Researcher: This site on a bacterial RelE/ParE family toxin, from a type II toxin-antitoxin system, poses a mixed problem: a binder must cover hydrophobic helical surface while accommodating the charges around it. Our binder is a nanobody, numbered sequentially rather than by an antibody scheme.

The target sequence: MRKLMTKHFVKWDSKQKIPIDDLETALEEVGSGIYEANLGGHIYKKRIRFAGQGKSGSGRTIVCYKKGSRIIFIHGFSKNEKSNLSPKELFVFKELAKILLSFSESEIDIAVQNGDLKEVAT

The starting nanobody: QLQLVESGGGLVQAGGSMRLSCAASRNITLYLMGWHRQAPGKQRELVAKILNEYAFYADSVKGRFTISRDNTKNTVYLQMNSLKVEDTAVYYCAAKDIATQKRYWGQGTQVTVSS

In silico complex, binder last:
């Protein structure tokens, strides 16, 4: 199962600096049915808690996932932001999930090469 | 309220290329933009749509067509390469307002691919 991040999420994480192992574990947990909420349309609320190596904290995220396909971080919430999605945000994330989950493997490869997606790699 | 005007259609030989443009009457940042087409005697079909930097393509056009947008010019493009006779259709620009989900259509531009 390919584990990926959108450009938007990568930018968000550049400020959070979540350890890559915690990012990968969070996606594996979503794939195993461990998440805070199923929002429909293949999107999930997922909290990432990290402590260790001198860091502690949590990140609130949106993940898109379809069994037998791929799993992708699509959004991260700021500390002051409520994690409840407005109808507008919910629509946007569901449409984005449809697009990202429709990609062929070669389209994913191109998106990674172009920097529109990034692989979660340990 | 949102007006969409297509341009760039015309006659082209099979194997050729053509670029369509869609000018919007206002900022398109908060719209799901796309292209549809309708061939004679057929139903209108989705060709491509774009949200942010991510694009969807119908299987019949994957690898040949590219959708793009320039939000500073309120314009959406469709680059069509390796054109086939079956690509002959009226091409319509479409926009879906993210907040209201209201859909807007342009008047269409004819693309004719000759063998």
């Amino acid at each position: 199962m390919r584990k990926l991040m959108t450009k938007h999420f990568v930018k968000w994480d550049s400020k959070q600096k979540i350890p890559i192992d915690d990012l990968e574990t969070a996606l594996e947990e979503v794939g195993s049915g461990i998440y805070e909420a199923n929002l429909g349309g293949h999107i999930y609320k997922k909290r990432i808690r990290f402590a260790g190596q001198g860091k502690s904290g949590s990140g609130r995220t949106i993940v898109c996932y379809k069994k037998g396909s791929r799993i992708i971080f699509i959004h991260g919430f700021s500390k002051n932001e409520k994690s409840n999605l407005s109808p507008k945000e919910l629509f946007v994330f569901k449409e984005l999930a449809k697009i990202l989950l429709s990609f062929s493997e070669s389209e994913i490869d191109i998106a990674v090469q172009n920097g529109d997606l990034k692989e979660v790699a340990t | 309220q949102l007006q969409l005007v297509e341009s760039g259609g015309g006659l082209v030989q099979a194997g050729g290329s053509m670029r369509l443009s869609c000018a919007a009457s206002r900022n398109i940042t908060l719209y799901l933009m796309g292209w549809h087409r309708q061939a004679p005697g057929k139903q209108r079909e989705l060709v491509a749509k774009i949200l942010n930097e991510y694009a969807f393509y119908a299987d019949s056009v994957k690898g040949r067509f590219t959708i793009s947008r320039d939000n500073t010019k309120n314009t959406v493009y469709l680059q069509m390469n390796s054109l086939k006779v079956e690509d002959t259709a009226v091409y319509y620009c479409a926009a879906k307002d993210i907040a209201t989900q209201k859909r807007y259509w342009g008047q269409g531009t004819q693309v004719t691919v000759s063998s």

Modeller: Every structure and change in binding here comes from computation, not measurement. Each variant is compared with the template, meaning the best design so far.

Researcher: In the binder's CDR2, Tyr54 lies against target Thr6, Leu96, Leu100, Asp116 and Leu117, and hydrogen-bonds to the backbone of Lys7 and Asp116. Would Y54F be expected to disrupt binding?

Modeller: Yes, predicted binding weakens, and no reliable pose emerges. Phenylalanine keeps the ring but lacks the hydroxyl, which suggests those backbone hydrogen bonds matter.

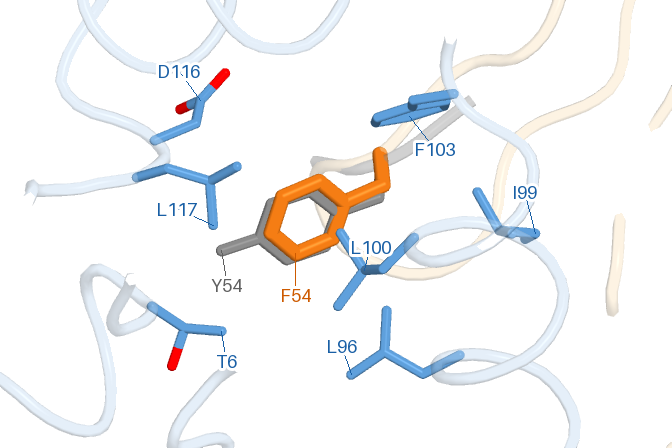
Y54F, with the old side chain gray, the new one orange, and target residues including Thr6, Leu96 and Asp116 blue. Each close-up shows one of several predicted models, with close polar atoms joined by dashes; the description keeps to bonds found in a majority of the models.

Researcher: Does Y54Q, putting an amide in that same pocket, impair modelled binding?

Modeller: Yes, it is impaired, and the binder's placement is uncertain. Glutamine can hydrogen-bond, but probably lacks the reach and packing surface of tyrosine.

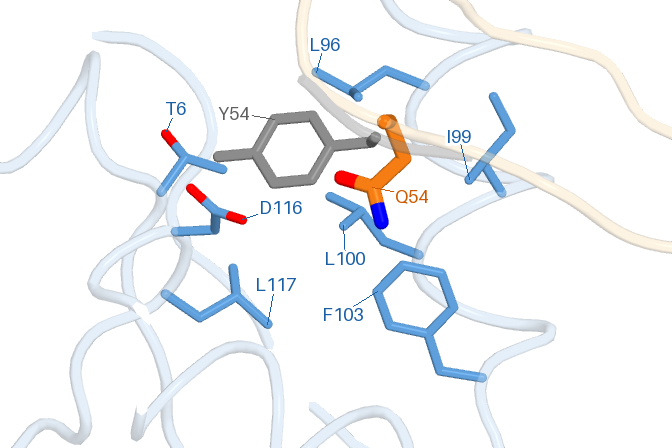
Y54Q laid onto the template's pose, with target Thr6, Leu100 and Asp116.

Researcher: Binder Leu51, also in CDR2, rests on target Glu95 and Leu96. Does L51N reduce predicted affinity?

Modeller: Yes, it does, leaving no dependable pose. Asparagine is similar in size, so the likely cost is burying a polar group against the helix.

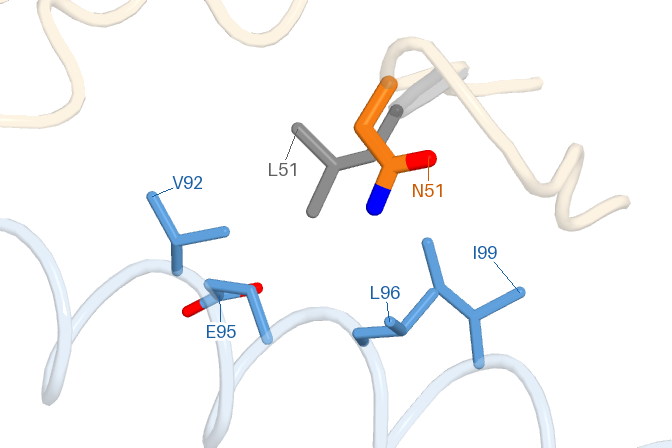
L51N laid onto the template's pose, with target Val92, Glu95 and Leu96.

Researcher: Next to pocket-filling Tyr54, binder Ala55 grazes target Ile99 and Phe103. With Y54W and A55W together, would the modelled binder hold on more firmly?

Modeller: No, less firmly, with no settled pose. Two indoles may crowd the site, though neither mutation can be blamed individually.

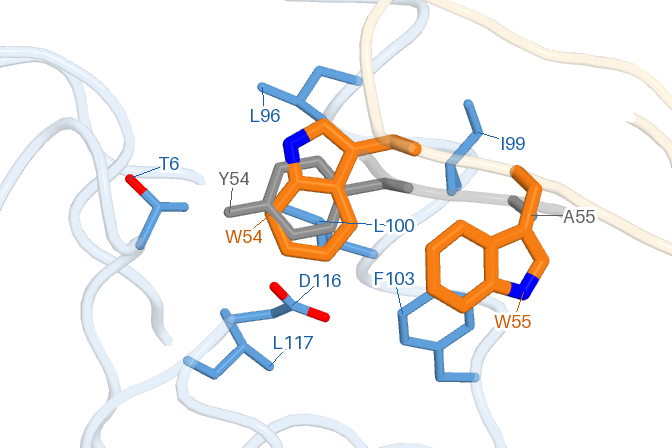
Y54W and A55W, with target Leu96, Ile99, Phe103 and Asp116.

Researcher: In CDR2, Asn52 has no steady target contact, while Phe56 touches target Ile99 and Ser102. Would N52F with F56Q disrupt predicted binding?

Modeller: No, the pair greatly enhances it and enters the template. Phe52 covers target Val92 and Leu96, and Gln56 hydrogen-bonds to Ser102. CDR3 shifts too: Ile98 trades target Lys88 for Glu95, Ala99 picks up Lys88, and Lys96 and Gln101 leave target Phe91. New hydrophobic burial plausibly helps, but the two mutations' contributions cannot be separated.

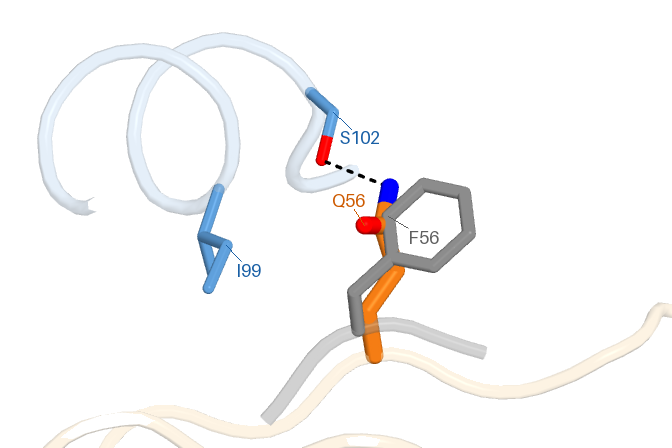
F56Q, with target Ile99 and Ser102.

Researcher: Leu32 in CDR1 leans on target Glu95, and binder Ala55 now just brushes Phe103. Does L32W with A55L impair modelled binding?

Modeller: Yes, severely, and the complex has no trustworthy arrangement. Both mutations add bulk, and either might push the surfaces apart.

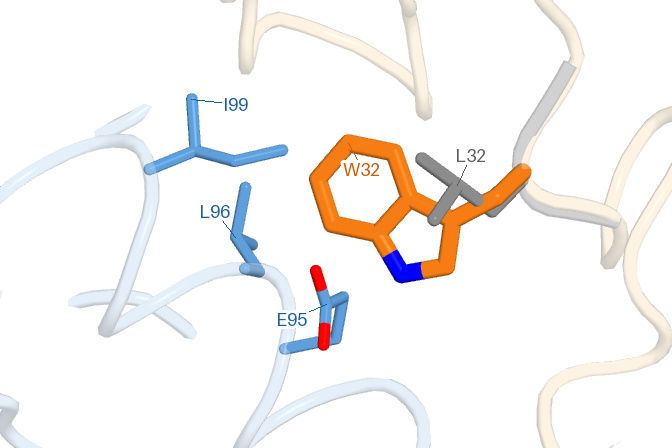
L32W laid onto the template's pose, with target Glu95, Leu96 and Ile99.

Researcher: Glu53 in CDR2 touches target Lys7 and sits near the like-charged Asp116. Does E53W reduce predicted affinity?

Modeller: Yes, sharply, with no reliable pose. Any relief from charge repulsion is presumably outweighed by forcing a large ring into a polar spot.

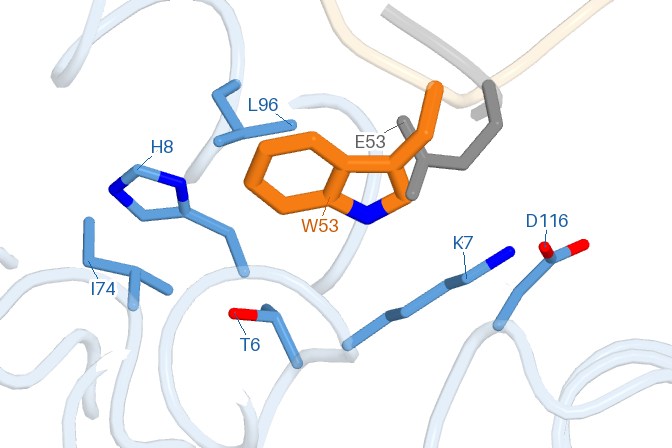
E53W, with target Lys7, His8 and Asp116.

Researcher: Binder Leu51 now contacts target Val92, Glu95 and Leu96. Would L51W give a firmer computed hold?

Modeller: No, a far weaker one, without a clear pose. Leucine seems to fill the available space already, leaving little room for an indole.

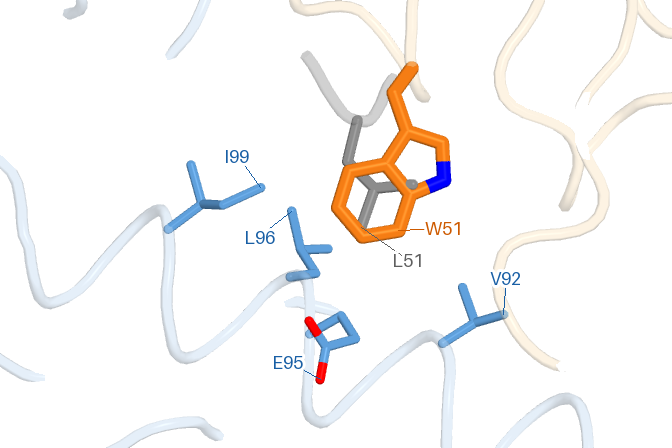
L51W, with target Val92, Glu95, Leu96 and Ile99.

Researcher: Binder Ala55 has only that glancing contact with target Phe103. Would A55M disrupt predicted binding?

Modeller: Yes, badly, and the pose becomes uncertain. So slight a contact doesn't explain the loss; perhaps the loop needs a small residue to keep its shape.

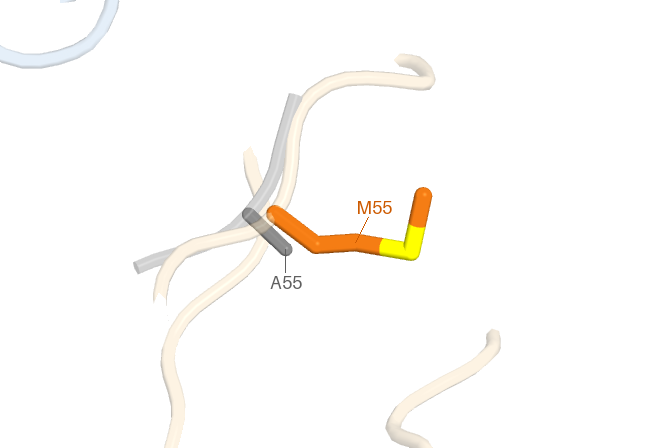
A55M, with no target residue close enough to be drawn.

Researcher: Does A55N, a shorter, polar replacement for the same alanine, impair modelled binding?

Modeller: Yes, again severely and with no dependable pose. Since both polar and nonpolar replacements lose, size or backbone preference seems more important here than polarity.

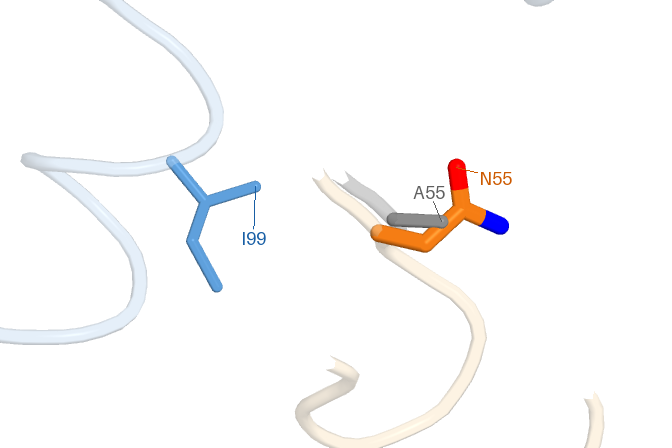
A55N, with target Ile99.

Researcher: Ile98 in CDR3 sits against target Phe91, Val92 and Glu95. Does I98W reduce predicted affinity?

Modeller: No, it raises it, and joins the template. Trp98 spreads over target Pro87, Lys88 and Phe91, where a broad ring probably covers more helix. Binder Lys96 regains Phe91 and replaces binder Lys49 as Glu95's salt-bridge partner, while binder Ala99 loses Lys88.

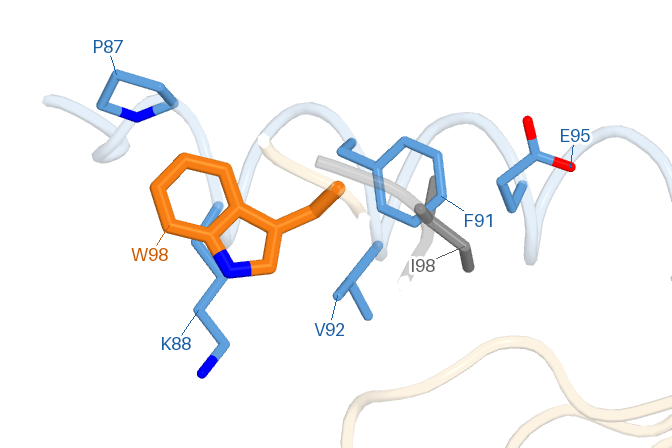
I98W, with target Pro87, Lys88, Phe91 and Val92.

Researcher: That leaves Lys49 in CDR2 just skimming target Ile99. With K49L, would the modelled binder hold on more firmly?

Modeller: No, much less firmly. Leu49 makes no consistent target contact. The contacts don't account for so large a drop, though lysine may offer useful charge near target Glu95 or support the loop.

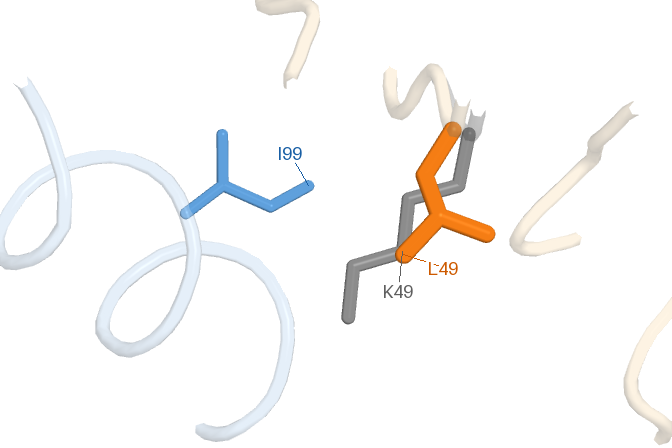
K49L, with target Ile99.

Researcher: Binder Leu51 still meets target Val92, Glu95 and Leu96. Would L51W disrupt predicted binding now that Trp98 is present?

Modeller: Yes, heavily, again leaving no credible pose. The change in CDR3 apparently makes no extra room here.

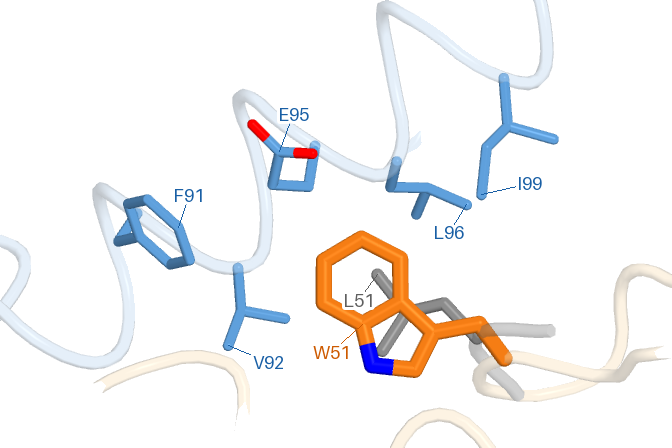
L51W, with target Phe91, Val92, Glu95 and Leu96.

Researcher: Does L51F, a smaller ring facing those same residues, impair modelled binding?

Modeller: Yes, greatly, and the placement is unresolved. Taken with asparagine and tryptophan, this suggests the position needs both leucine's hydrophobicity and its compact, branched shape.

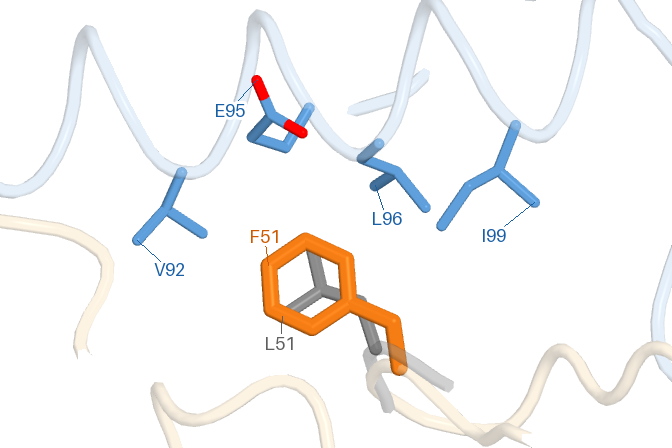
L51F, with target Val92, Glu95, Leu96 and Ile99.

Researcher: Leu30 in CDR1 lies alongside target Lys88. Does L30D reduce predicted affinity?

Modeller: No, it increases it, so Asp30 is carried forward. It keeps the contact and adds a salt bridge to Lys88, while binder Gln56 settles against target Ser102. Pairing the lysine's charge probably supplies the gain.

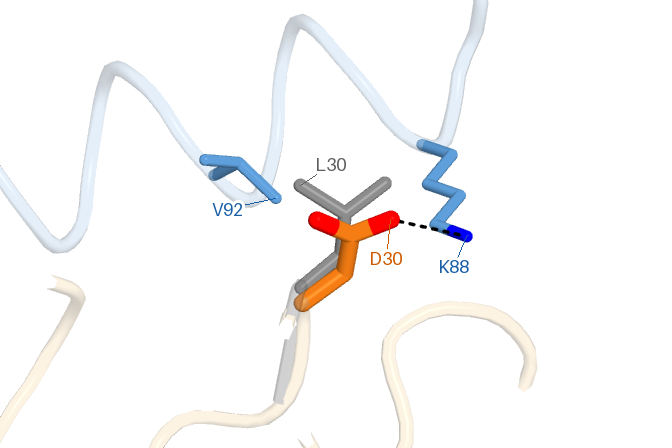
L30D, with target Lys88 and Val92.

Researcher: Binder Glu53 still presses against target Asp116, acid beside acid. Would E53Q give a firmer computed hold?

Modeller: No, about the same, so the template keeps Glu53. Gln53 touches Asp116 without the like charge, which suggests the repulsion costs little.

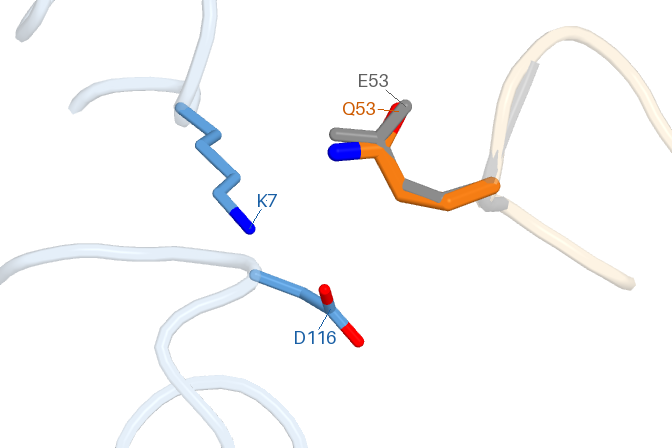
E53Q, with target Lys7 and Asp116.

Researcher: Binder Leu32 touches target Glu95, and binder Lys96 salt-bridges to it while contacting Phe91. Would L32V with K96R disrupt predicted binding?

Modeller: No, it looks undisturbed, and the template stays. Val32 touches Phe91 and Glu95. Arg96 keeps the lysine's contacts but approaches the like-charged target Lys98. The mutations may each be neutral, or may offset one another.

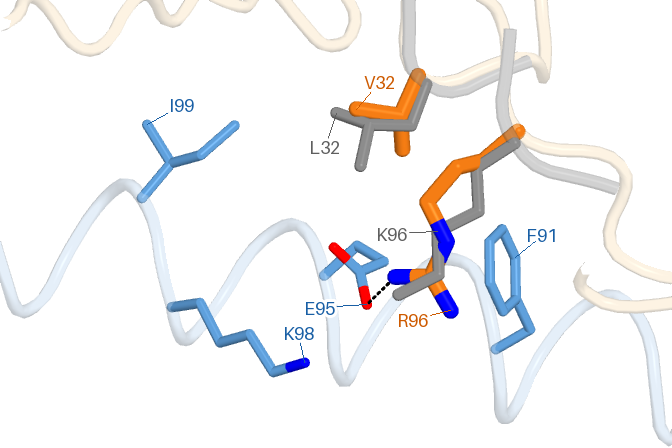
L32V and K96R, with target Phe91, Glu95 and Lys98.

Researcher: Does L32T alone, replacing that leucine against target Glu95, impair modelled binding?

Modeller: No, it improves it, and is kept. Thr32 itself hardly reaches Glu95, but binder Lys49 recovers its salt bridge there and meets target Ile99, and binder Glu53 regains Lys7. Binder Gln56 loses its packing against Ile99 and Ser102, and Lys96 against Phe91. A smaller, polar residue may let its neighbours settle better around the glutamate.

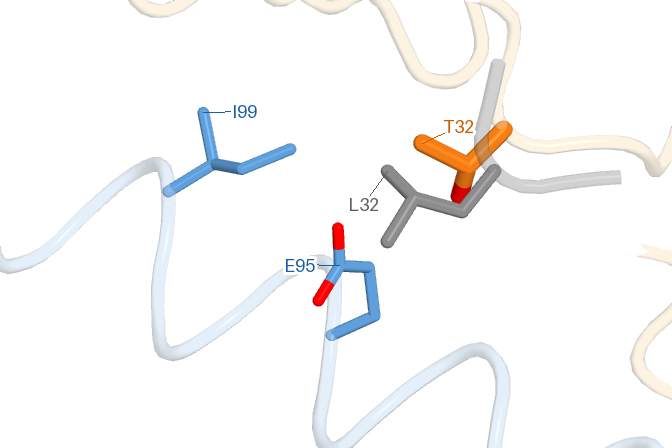
L32T, with target Glu95 and Ile99.

Researcher: Which design comes out best overall?

Modeller: The one carrying L30D, L32T, N52F, F56Q and I98W. It is predicted to bind far better than the start, with a confidently modelled interface.

Its sequence: QLQLVESGGGLVQAGGSMRLSCAASRNITDYTMGWHRQAPGKQRELVAKILFEYAQYADSVKGRFTISRDNTKNTVYLQMNSLKVEDTAVYYCAAKDWATQKRYWGQGTQVTVSS

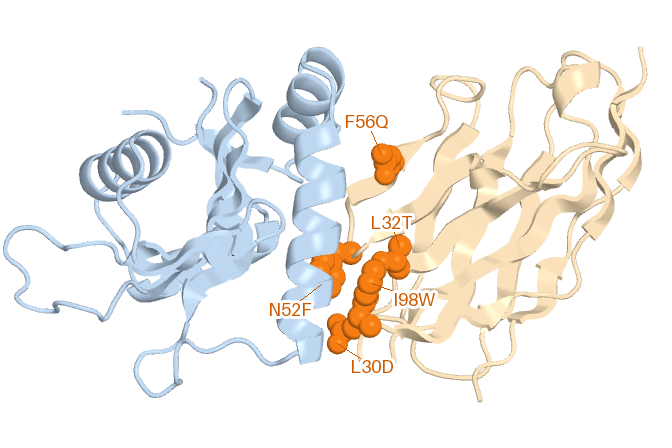
The final complex, with the target pale blue, the binder pale orange, and side chains that differ from the start as orange spheres.

Researcher: What does this target want from a binder?

Modeller: The predictions favor a closely fitted CDR2 core. Leu51 and Phe52 cover target Val92 and Leu96, although Phe52 is only assessed together with Gln56. Tyr54 supplies a ring for the hydrophobic pocket and a hydroxyl for the target backbone. In CDR3 they favor a broad aromatic, Trp98, which ends up over target Phe91, Val92 and Glu95.

Around that core, the favored design pairs charges: binder Asp30 with target Lys88, Lys49 with Glu95, and framework Lys62, never varied, with Glu107. Binder position 32 does best with small, polar threonine, and 53 accepts glutamate or glutamine.

The predictions argue against aromatic rings or asparagine at binder position 51, tryptophan at 53, replacing Tyr54, enlarging Ala55, and exchanging Lys49 for leucine, even when that lysine seems to touch very little.